# Tuning an antibody against an AMP-binding enzyme domain

The target is an AMP-binding enzyme C-terminal domain-containing protein from an Actinomycetes bacterium, possibly just one domain of it.

Target sequence: MDRESDMILSGGVNIYPREIEDALLLHPEIVEVAVVGRPSREWGEEVVAYVVTNSSRPVEQLVAEAIGDVAPYKRPRQTFLVESLPRNSTGKLLKRELRDQAAATGTTPEVSA

Starting antibody Fv: VH: EVQLVESGGGLVQPGGSLRLSCAASEFTISDYFMSWVRQAPGKGLEWVSVIAPGGLTNYADSVKGRFTISRDSSKNTLYLQMNSLRAEDTAVYYCARQDEFLHFDYWGQGTLVTVSS VL: DIQMTQPPSPLFASVGDRVTITCRASQSIVSFLAWYQQKPGKAPKLLIYKASSLQSGVPSRFSGSGSETEFTLTISSLQPDDFATYYCQQGESLLATFGQGTKVEIK

Backbone model:
Amino acid sequence: MDRESDMILSGGVNIYPREIEDALLLHPEIVEVAVVGRPSREWGEEVVAYVVTNSSRPVEQLVAEAIGDVAPYKRPRQTFLVESLPRNSTGKLLKRELRDQAAATGTTPEVSA
Amino acid sequence: EVQLVESGGGLVQPGGSLRLSCAASEFTISDYFMSWVRQAPGKGLEWVSVIAPGGLTNYADSVKGRFTISRDSSKNTLYLQMNSLRAEDTAVYYCARQDEFLHFDYWGQGTLVTVSS
Amino acid sequence: DIQMTQPPSPLFASVGDRVTITCRASQSIVSFLAWYQQKPGKAPKLLIYKASSLQSGVPSRFSGSGSETEFTLTISSLQPDDFATYYCQQGESLLATFGQGTKVEIK
């Protein structure tokens, strides 16, 4: 069954990707962002970011500047610099494709949930 | 105002079992990461186990398979079930609450577990 | 696991001294480092969280600094009440780890 919402369950805490996306988008050098979850042995599920920038600076530095000192379970554990985000013909973000890509990079959690 | 009160420690033979309890007041235990941290006599602090708000549990390798962390939200109480106890498990066991940055902001006074013949 | 290393104990000091205790992480923990004070027979007490934030009720002579892998606890003017053992702890992982402790003893 697909996840009913965009929610990420990191460290047992409900994380709404929009909260993190909105914070990242406040950074002037971040053009687009999509935040998804992926399997994690440690966290159950962990936060991952796909980021489009207009900067030559390391994307991890931009994310660190934008996200600040939010809780460890909310921080992107990995950031992927991409040239574009996948969208359909109407411009809608295809987050399922990003979740599938992210899942291939994750680890299997040991948690009972 | 926040208080954590451990109980259930005592003397137990090797291979025995004990269940530790930690009664919490002034906060809802299921809203926080909660841990057990132990300290053997004359030694440093050793994290033992954590239970997350959503129920995810993790354990130190030294206790994995022998100890089980749990909670009862209706009693606002954290538990540590300790089985197959060994002499090296002798320690003061602290119940500790973690803040949102996973630092231990409140600690109980601890309960002593002695594993000895 | 993230290993936390503190200097060997004890650290000898006199009342009035500026005391610096270091803590090194085996990998970046950003700023998710806490310092605890513990006296014999007592539970640990949180002094510093997020590397540099002073916990409520802690005297201002305590301060923390550092980020990534190198962190320092400073006591600006050591008081008799400050002879204790100090532990660092990383909060980057759910698998919390502590340094081995640095005991501050009277010189």

The site is mostly loops, offering a hydrophobic surface around target G11, V13, W43, A71, P72 and Y73, along with charged E42, D69, R75 and R77. The heavy chain mainly covers the nonpolar part, while the light chain meets most of the charges. Antibody residues are marked heavy or light and numbered sequentially along each chain. All structures and binding effects here come from computation, not measurement.

The starting design is the current lead until a mutant improves on it.

## 1. Heavy F33 and L102

Would the heavy F33→Y/L102→Q mutant bind less well than the current lead?

Result: Yes, it is predicted to bind far less well.

Heavy F33 rests on target G11, V13 and Y73, and heavy L102 on target W43 and P72. The mutant cannot be placed reliably. Both changes add polar groups that may be costly to bury here.

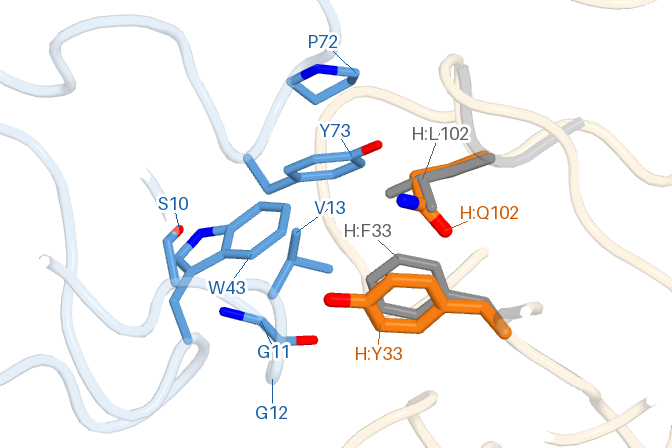
Heavy F33→Y/L102→Q overlaid on the lead's pose near target V13, W43, P72 and Y73, with old side chains gray, new ones orange and target residues blue. The close-ups each come from a single predicted structure, whose polar contacts are dashed; the text goes by what most predictions agree on, which may be fewer bonds.

## 2. Heavy P53, light F32 and S93

How does heavy P53→F/light F32→L/light S93→W alter recognition of the target?

Result: Predicted recognition worsens sharply.

In the lead, heavy P53 touches target V13, light F32 meets target P72 and R75, and light S93 hydrogen-bonds to target E42. No convincing complex emerges afterward, perhaps because the hydroxyl is lost or the new rings crowd the interface.

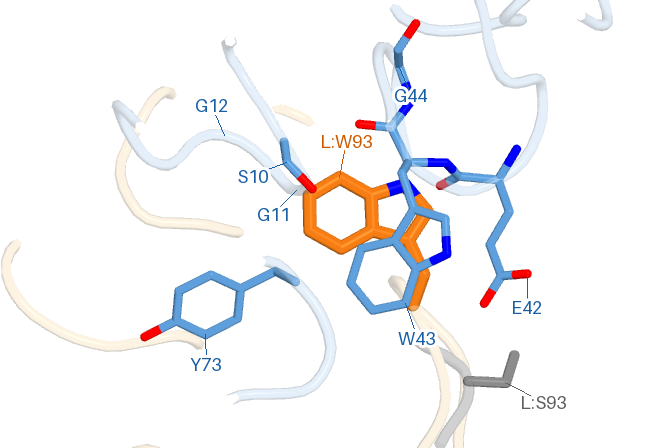
Light S93→W overlaid on the lead's pose near target E42 and W43.

## 3. Heavy P53, N58 and E100

Does heavy P53→A/N58→K/E100→Q leave affinity intact?

Result: No, computed affinity drops steeply.

Heavy P53 contacts target V13, heavy N58 hydrogen-bonds to the target E42 backbone, and heavy E100 grazes target A71, P72 and Y73. The mutant's placement is uncertain, but lysine may be too long to reproduce that bond.

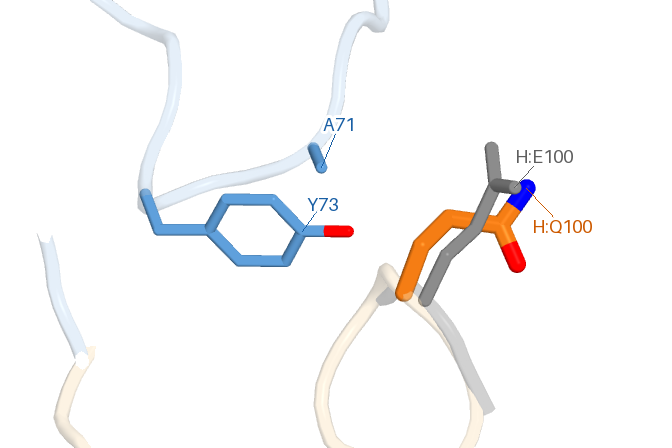
Heavy E100→Q overlaid on the lead's pose near target A71 and Y73.

## 4. Light V30 and F32

At a best estimate, does light V30→F/F32→I strengthen, weaken or preserve binding?

Result: It strengthens predicted binding, and this mutant becomes the current lead.

Light V30 only brushes target R75, whereas phenylalanine lies against it. Light I32 keeps the contact with target P72 and gives up R75. Aromatic rings pair well with arginine, and light position 30 may offer the better approach, though neither change is tested alone.

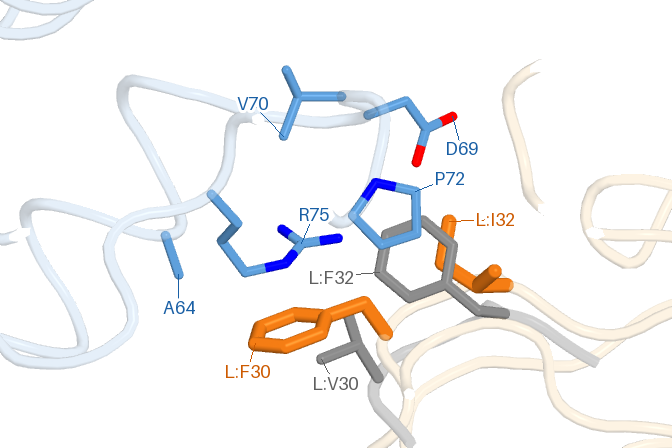
Light V30→F/F32→I with target P72 and R75.

## 5. Heavy F101 and light L95

Is heavy F101→V/light L95→R expected to keep, gain or lose binding?

Result: It is expected to lose much of its binding.

Heavy F101 covers target V70 and A71, while light L95 skims target E42. The mutant finds no dependable fit. Valine may cover too little surface, and arginine may be hard to accommodate despite the nearby acid.

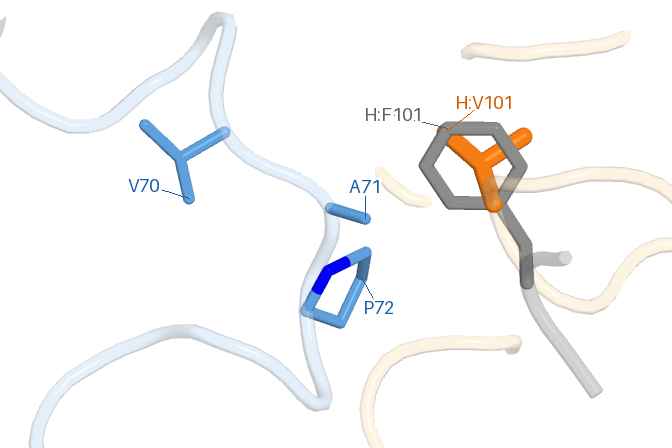
Heavy F101→V with target V70, A71 and P72.

## 6. Heavy F33 and light F30

Would heavy F33→W/light F30→L bind less well than the current lead?

Result: Yes, far less well, by prediction.

The new contacts are unresolved. Tryptophan may overfill the space heavy F33 occupies against target G11, V13 and Y73, while light L30 has no ring to offer target R75.

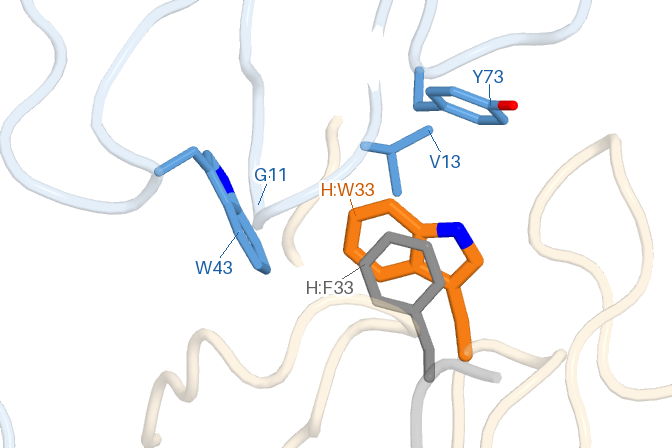
Heavy F33→W with target G11, V13, W43 and Y73.

## 7. Heavy G54 and light S31

How does heavy G54→W/light S31→G affect recognition?

Result: Modelled recognition becomes much worse.

Heavy G54 has only glancing contact with target G12, as does light S31 with target D69, yet the mutant has no clear binding mode. Replacing one glycine with a bulky ring and introducing another could disturb the loops' shapes.

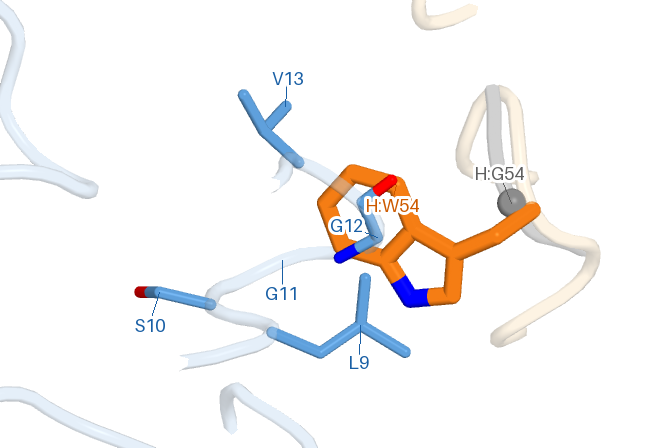
Heavy G54→W overlaid on the lead's pose near target G11, G12 and V13.

## 8. Heavy H103, light F30 and I32

Does affinity survive heavy H103→F/light F30→G/light I32→F?

Result: No, predicted affinity falls a long way.

Heavy H103 makes no lasting target contact, while light F30 and I32 meet target R75 and P72 respectively. The mutant's geometry is doubtful. Restoring the original ring at light position 32 apparently cannot offset the other changes.

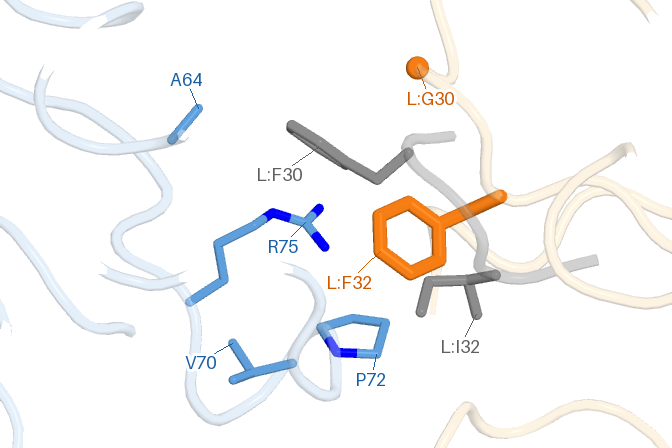
Light F30→G/I32→F with target P72 and R75.

## 9. Heavy N58 and F101

Is heavy N58→V/F101→I likely to strengthen, weaken or preserve binding?

Result: It greatly weakens binding, by the computed estimate.

Valine lacks the amide that heavy N58 uses to bond to the target E42 backbone. Isoleucine stays hydrophobic but may fit target V70 and A71 less well than a flat ring. With no trustworthy structure, either could be responsible.

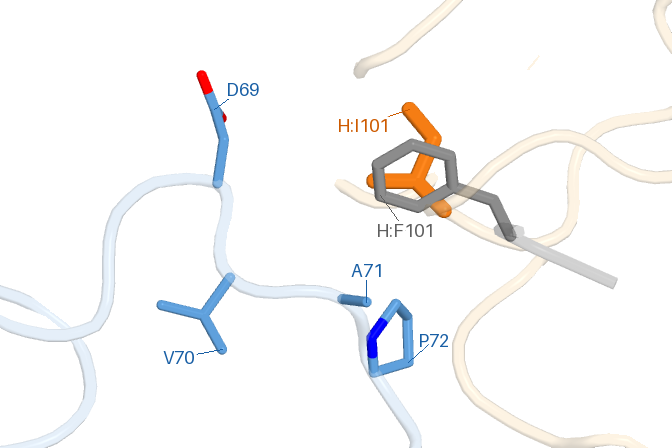
Heavy F101→I with target V70 and A71.

## 10. Heavy N58, E100 and F101

Should we expect heavy N58→G/E100→G/F101→T to keep, gain or lose binding?

Result: A large loss is predicted.

These changes remove the side chain bonded to target E42, another brushing target A71, P72 and Y73, and the ring on target V70 and A71. No arrangement is convincing, and the added glycines may also loosen the loops.

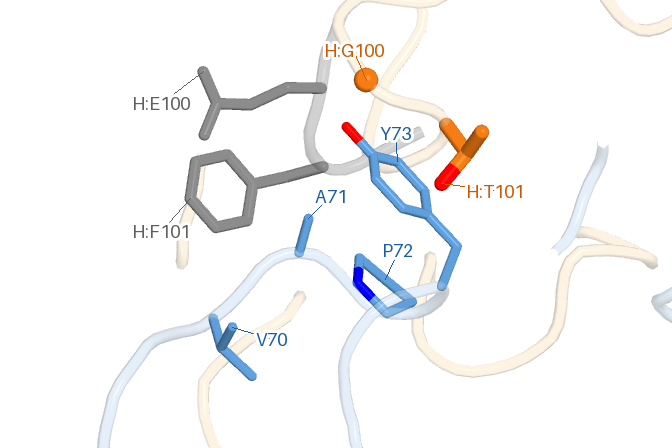
Heavy E100→G/F101→T overlaid on the lead's pose near target V70, A71 and Y73.

## 11. Light L94

Would light L94→T bind less well than the current lead?

Result: Yes, modelled binding is far weaker.

Light L94 nestles against target E42 and W43 and makes a backbone hydrogen bond to E42. Threonine could in principle keep that bond, so lost hydrophobic packing is the likelier cause, although the mutant's position is unsettled.

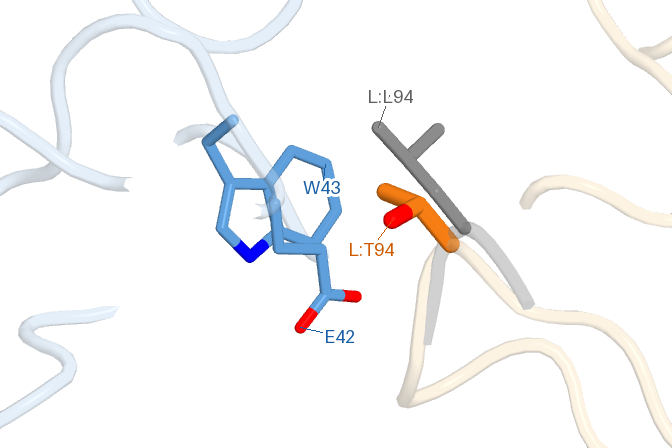
Light L94→T overlaid on the lead's pose near target E42 and W43.

## 12. Heavy F101 and light L94

What does heavy F101→L/light L94→V do to recognition?

Result: Recognition is predicted to worsen greatly.

Both positions stay hydrophobic, yet no reliable complex results. The heavy chain loses its ring over target V70 and A71, and the light chain has less reach toward target E42 and W43, suggesting that shape matters too.

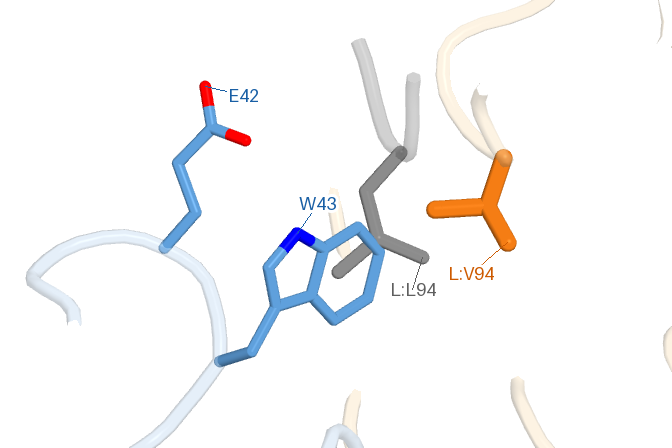
Light L94→V with target E42 and W43.

## 13. Heavy L102

Does heavy L102→V leave affinity intact?

Result: No, predicted affinity drops sharply.

Heavy L102 spans target W43 and P72. Valine is shorter and branches closer to the backbone, so it may fail to reach both, though its contacts cannot be established.

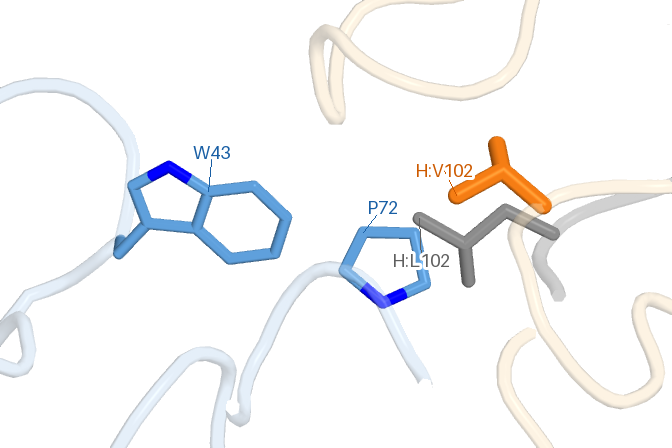
Heavy L102→V overlaid on the lead's pose near target W43 and P72.

## 14. Light F30

What is the best estimate for light F30→W: stronger, weaker or preserved binding?

Result: Weaker, by this prediction.

Tryptophan keeps phenylalanine's contact with target R75 and also reaches target A64, while light E92 gains a backbone hydrogen bond to target R77. These added contacts do not explain the decline.

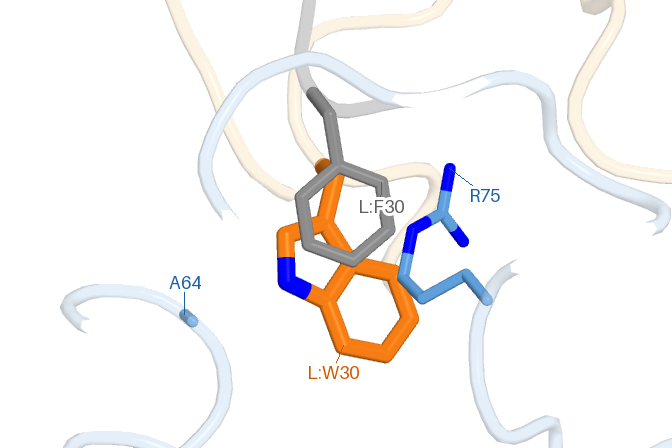
Light F30→W with target A64 and R75.

## 15. Heavy A52

Is heavy A52→V expected to keep, gain or lose binding?

Result: It is expected to gain binding, and becomes the current lead.

Alanine hardly reaches target G11, whereas valine sits against it. Glycine leaves the target backbone exposed, and the extra methyl groups probably fill space above it. Light E92 also gains a backbone hydrogen bond to target R77.

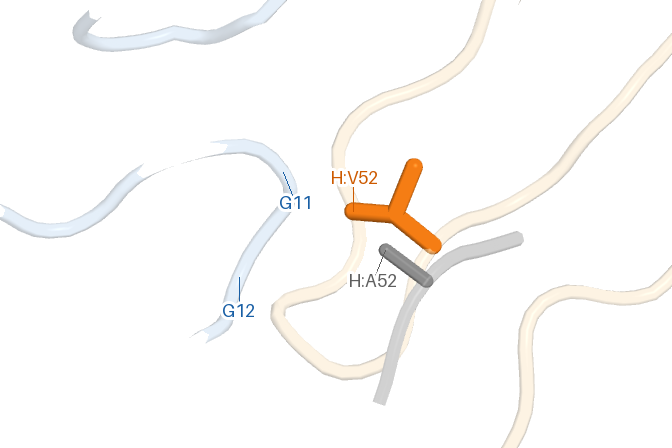
Heavy A52→V with target G11 and G12.

## 16. Heavy F101, light F30 and E92

Would heavy F101→R/light F30→G/light E92→G bind less well than the current lead?

Result: Yes, it is computed to bind far less well.

A charge replaces the ring on nonpolar target V70 and A71. The light chain loses both its ring against target R75 and its salt bridges to target R75 and R77. Any of these could explain why no credible fit appears.

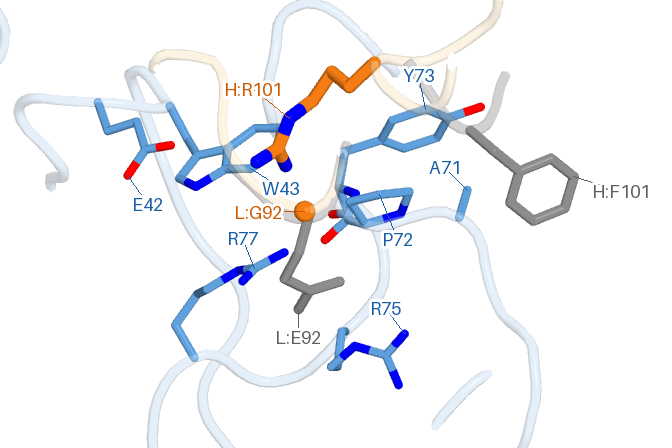
Heavy F101→R/light E92→G overlaid on the lead's pose near target A71, R75 and R77.

## 17. Heavy Y32, G55 and F101

How does heavy Y32→S/G55→D/F101→Y alter recognition?

Result: Predicted recognition improves, making this the current lead.

Heavy Y101 keeps an aromatic ring on target V70 and A71. Heavy positions 32 and 55 make no consistent target contact before or after. Nearby, heavy L56 gains packing against target G44, and heavy N58 against target E42. The loop may settle differently, but no single change can be credited.

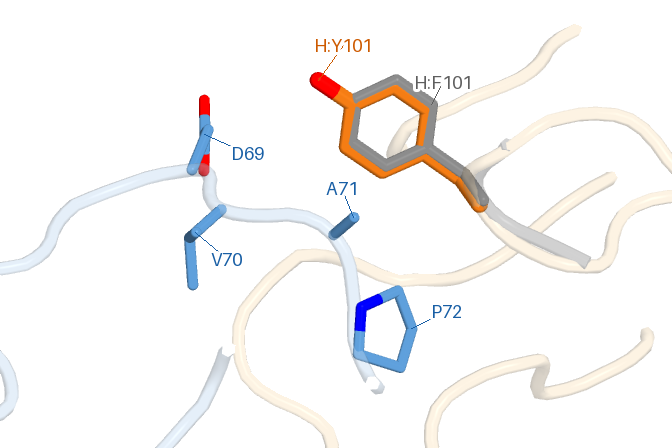
Heavy F101→Y with target V70 and A71.

## 18. Light S93

Is affinity intact after light S93→V?

Result: No, modelled affinity falls steeply.

Serine hydrogen-bonds to target E42, whereas valine merely grazes target E42, W43 and R77. Light L95 gains a backbone hydrogen bond to target E42, but this apparently cannot replace the hydroxyl's.

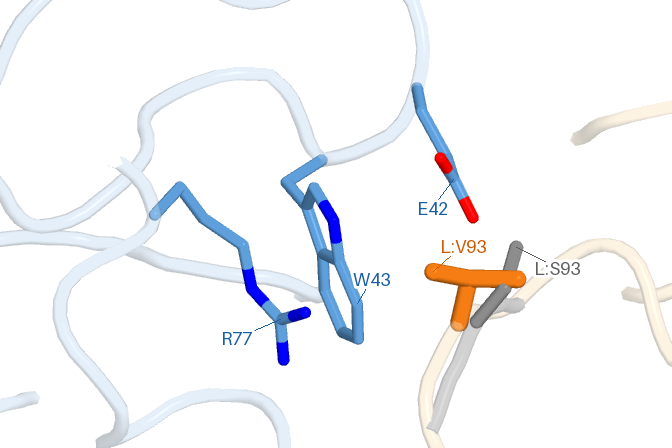
Light S93→V with target E42, W43 and R77.

## Which design comes out best?

Mutant 17 is predicted to bind far better than the start, with a confidently modelled interface. It carries heavy Y32→S/A52→V/G55→D/F101→Y and light V30→F/F32→I.

Final sequence: VH: EVQLVESGGGLVQPGGSLRLSCAASEFTISDSFMSWVRQAPGKGLEWVSVIVPGDLTNYADSVKGRFTISRDSSKNTLYLQMNSLRAEDTAVYYCARQDEYLHFDYWGQGTLVTVSS VL: DIQMTQPPSPLFASVGDRVTITCRASQSIFSILAWYQQKPGKAPKLLIYKASSLQSGVPSRFSGSGSETEFTLTISSLQPDDFATYYCQQGESLLATFGQGTKVEIK

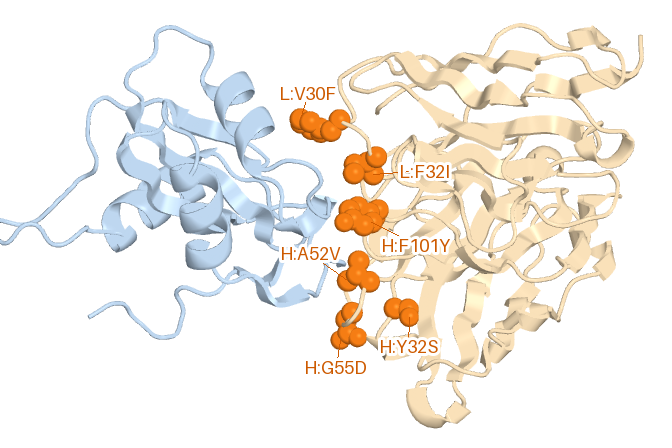
The final complex, with the target pale blue, the antibody pale orange and side chains that differ from the start as orange spheres.

## What does this target want from a binder?

The predictions favor closely fitted hydrophobic side chains: phenylalanine at heavy 33 over target G11, V13 and Y73, valine at heavy 52 against target G11, and leucines at heavy 102 and light 94 around target W43. An aromatic ring at heavy 101 appears to suit target V70 and A71, although that position never changes alone. Light F30 and I32 are favored as a pair against target R75 and P72.

They also favor specific polar partners: the light S93 hydroxyl and heavy N58 amide for target E42, and the light E92 acid for target R75 and R77. Of these, only the serine is tested in isolation.

The clearest changes to avoid are valine at heavy 102 or light 93, threonine at light 94 and, less severely, tryptophan at light 30. In these models, a side chain's reach and shape seem to matter more than simply adding contacts.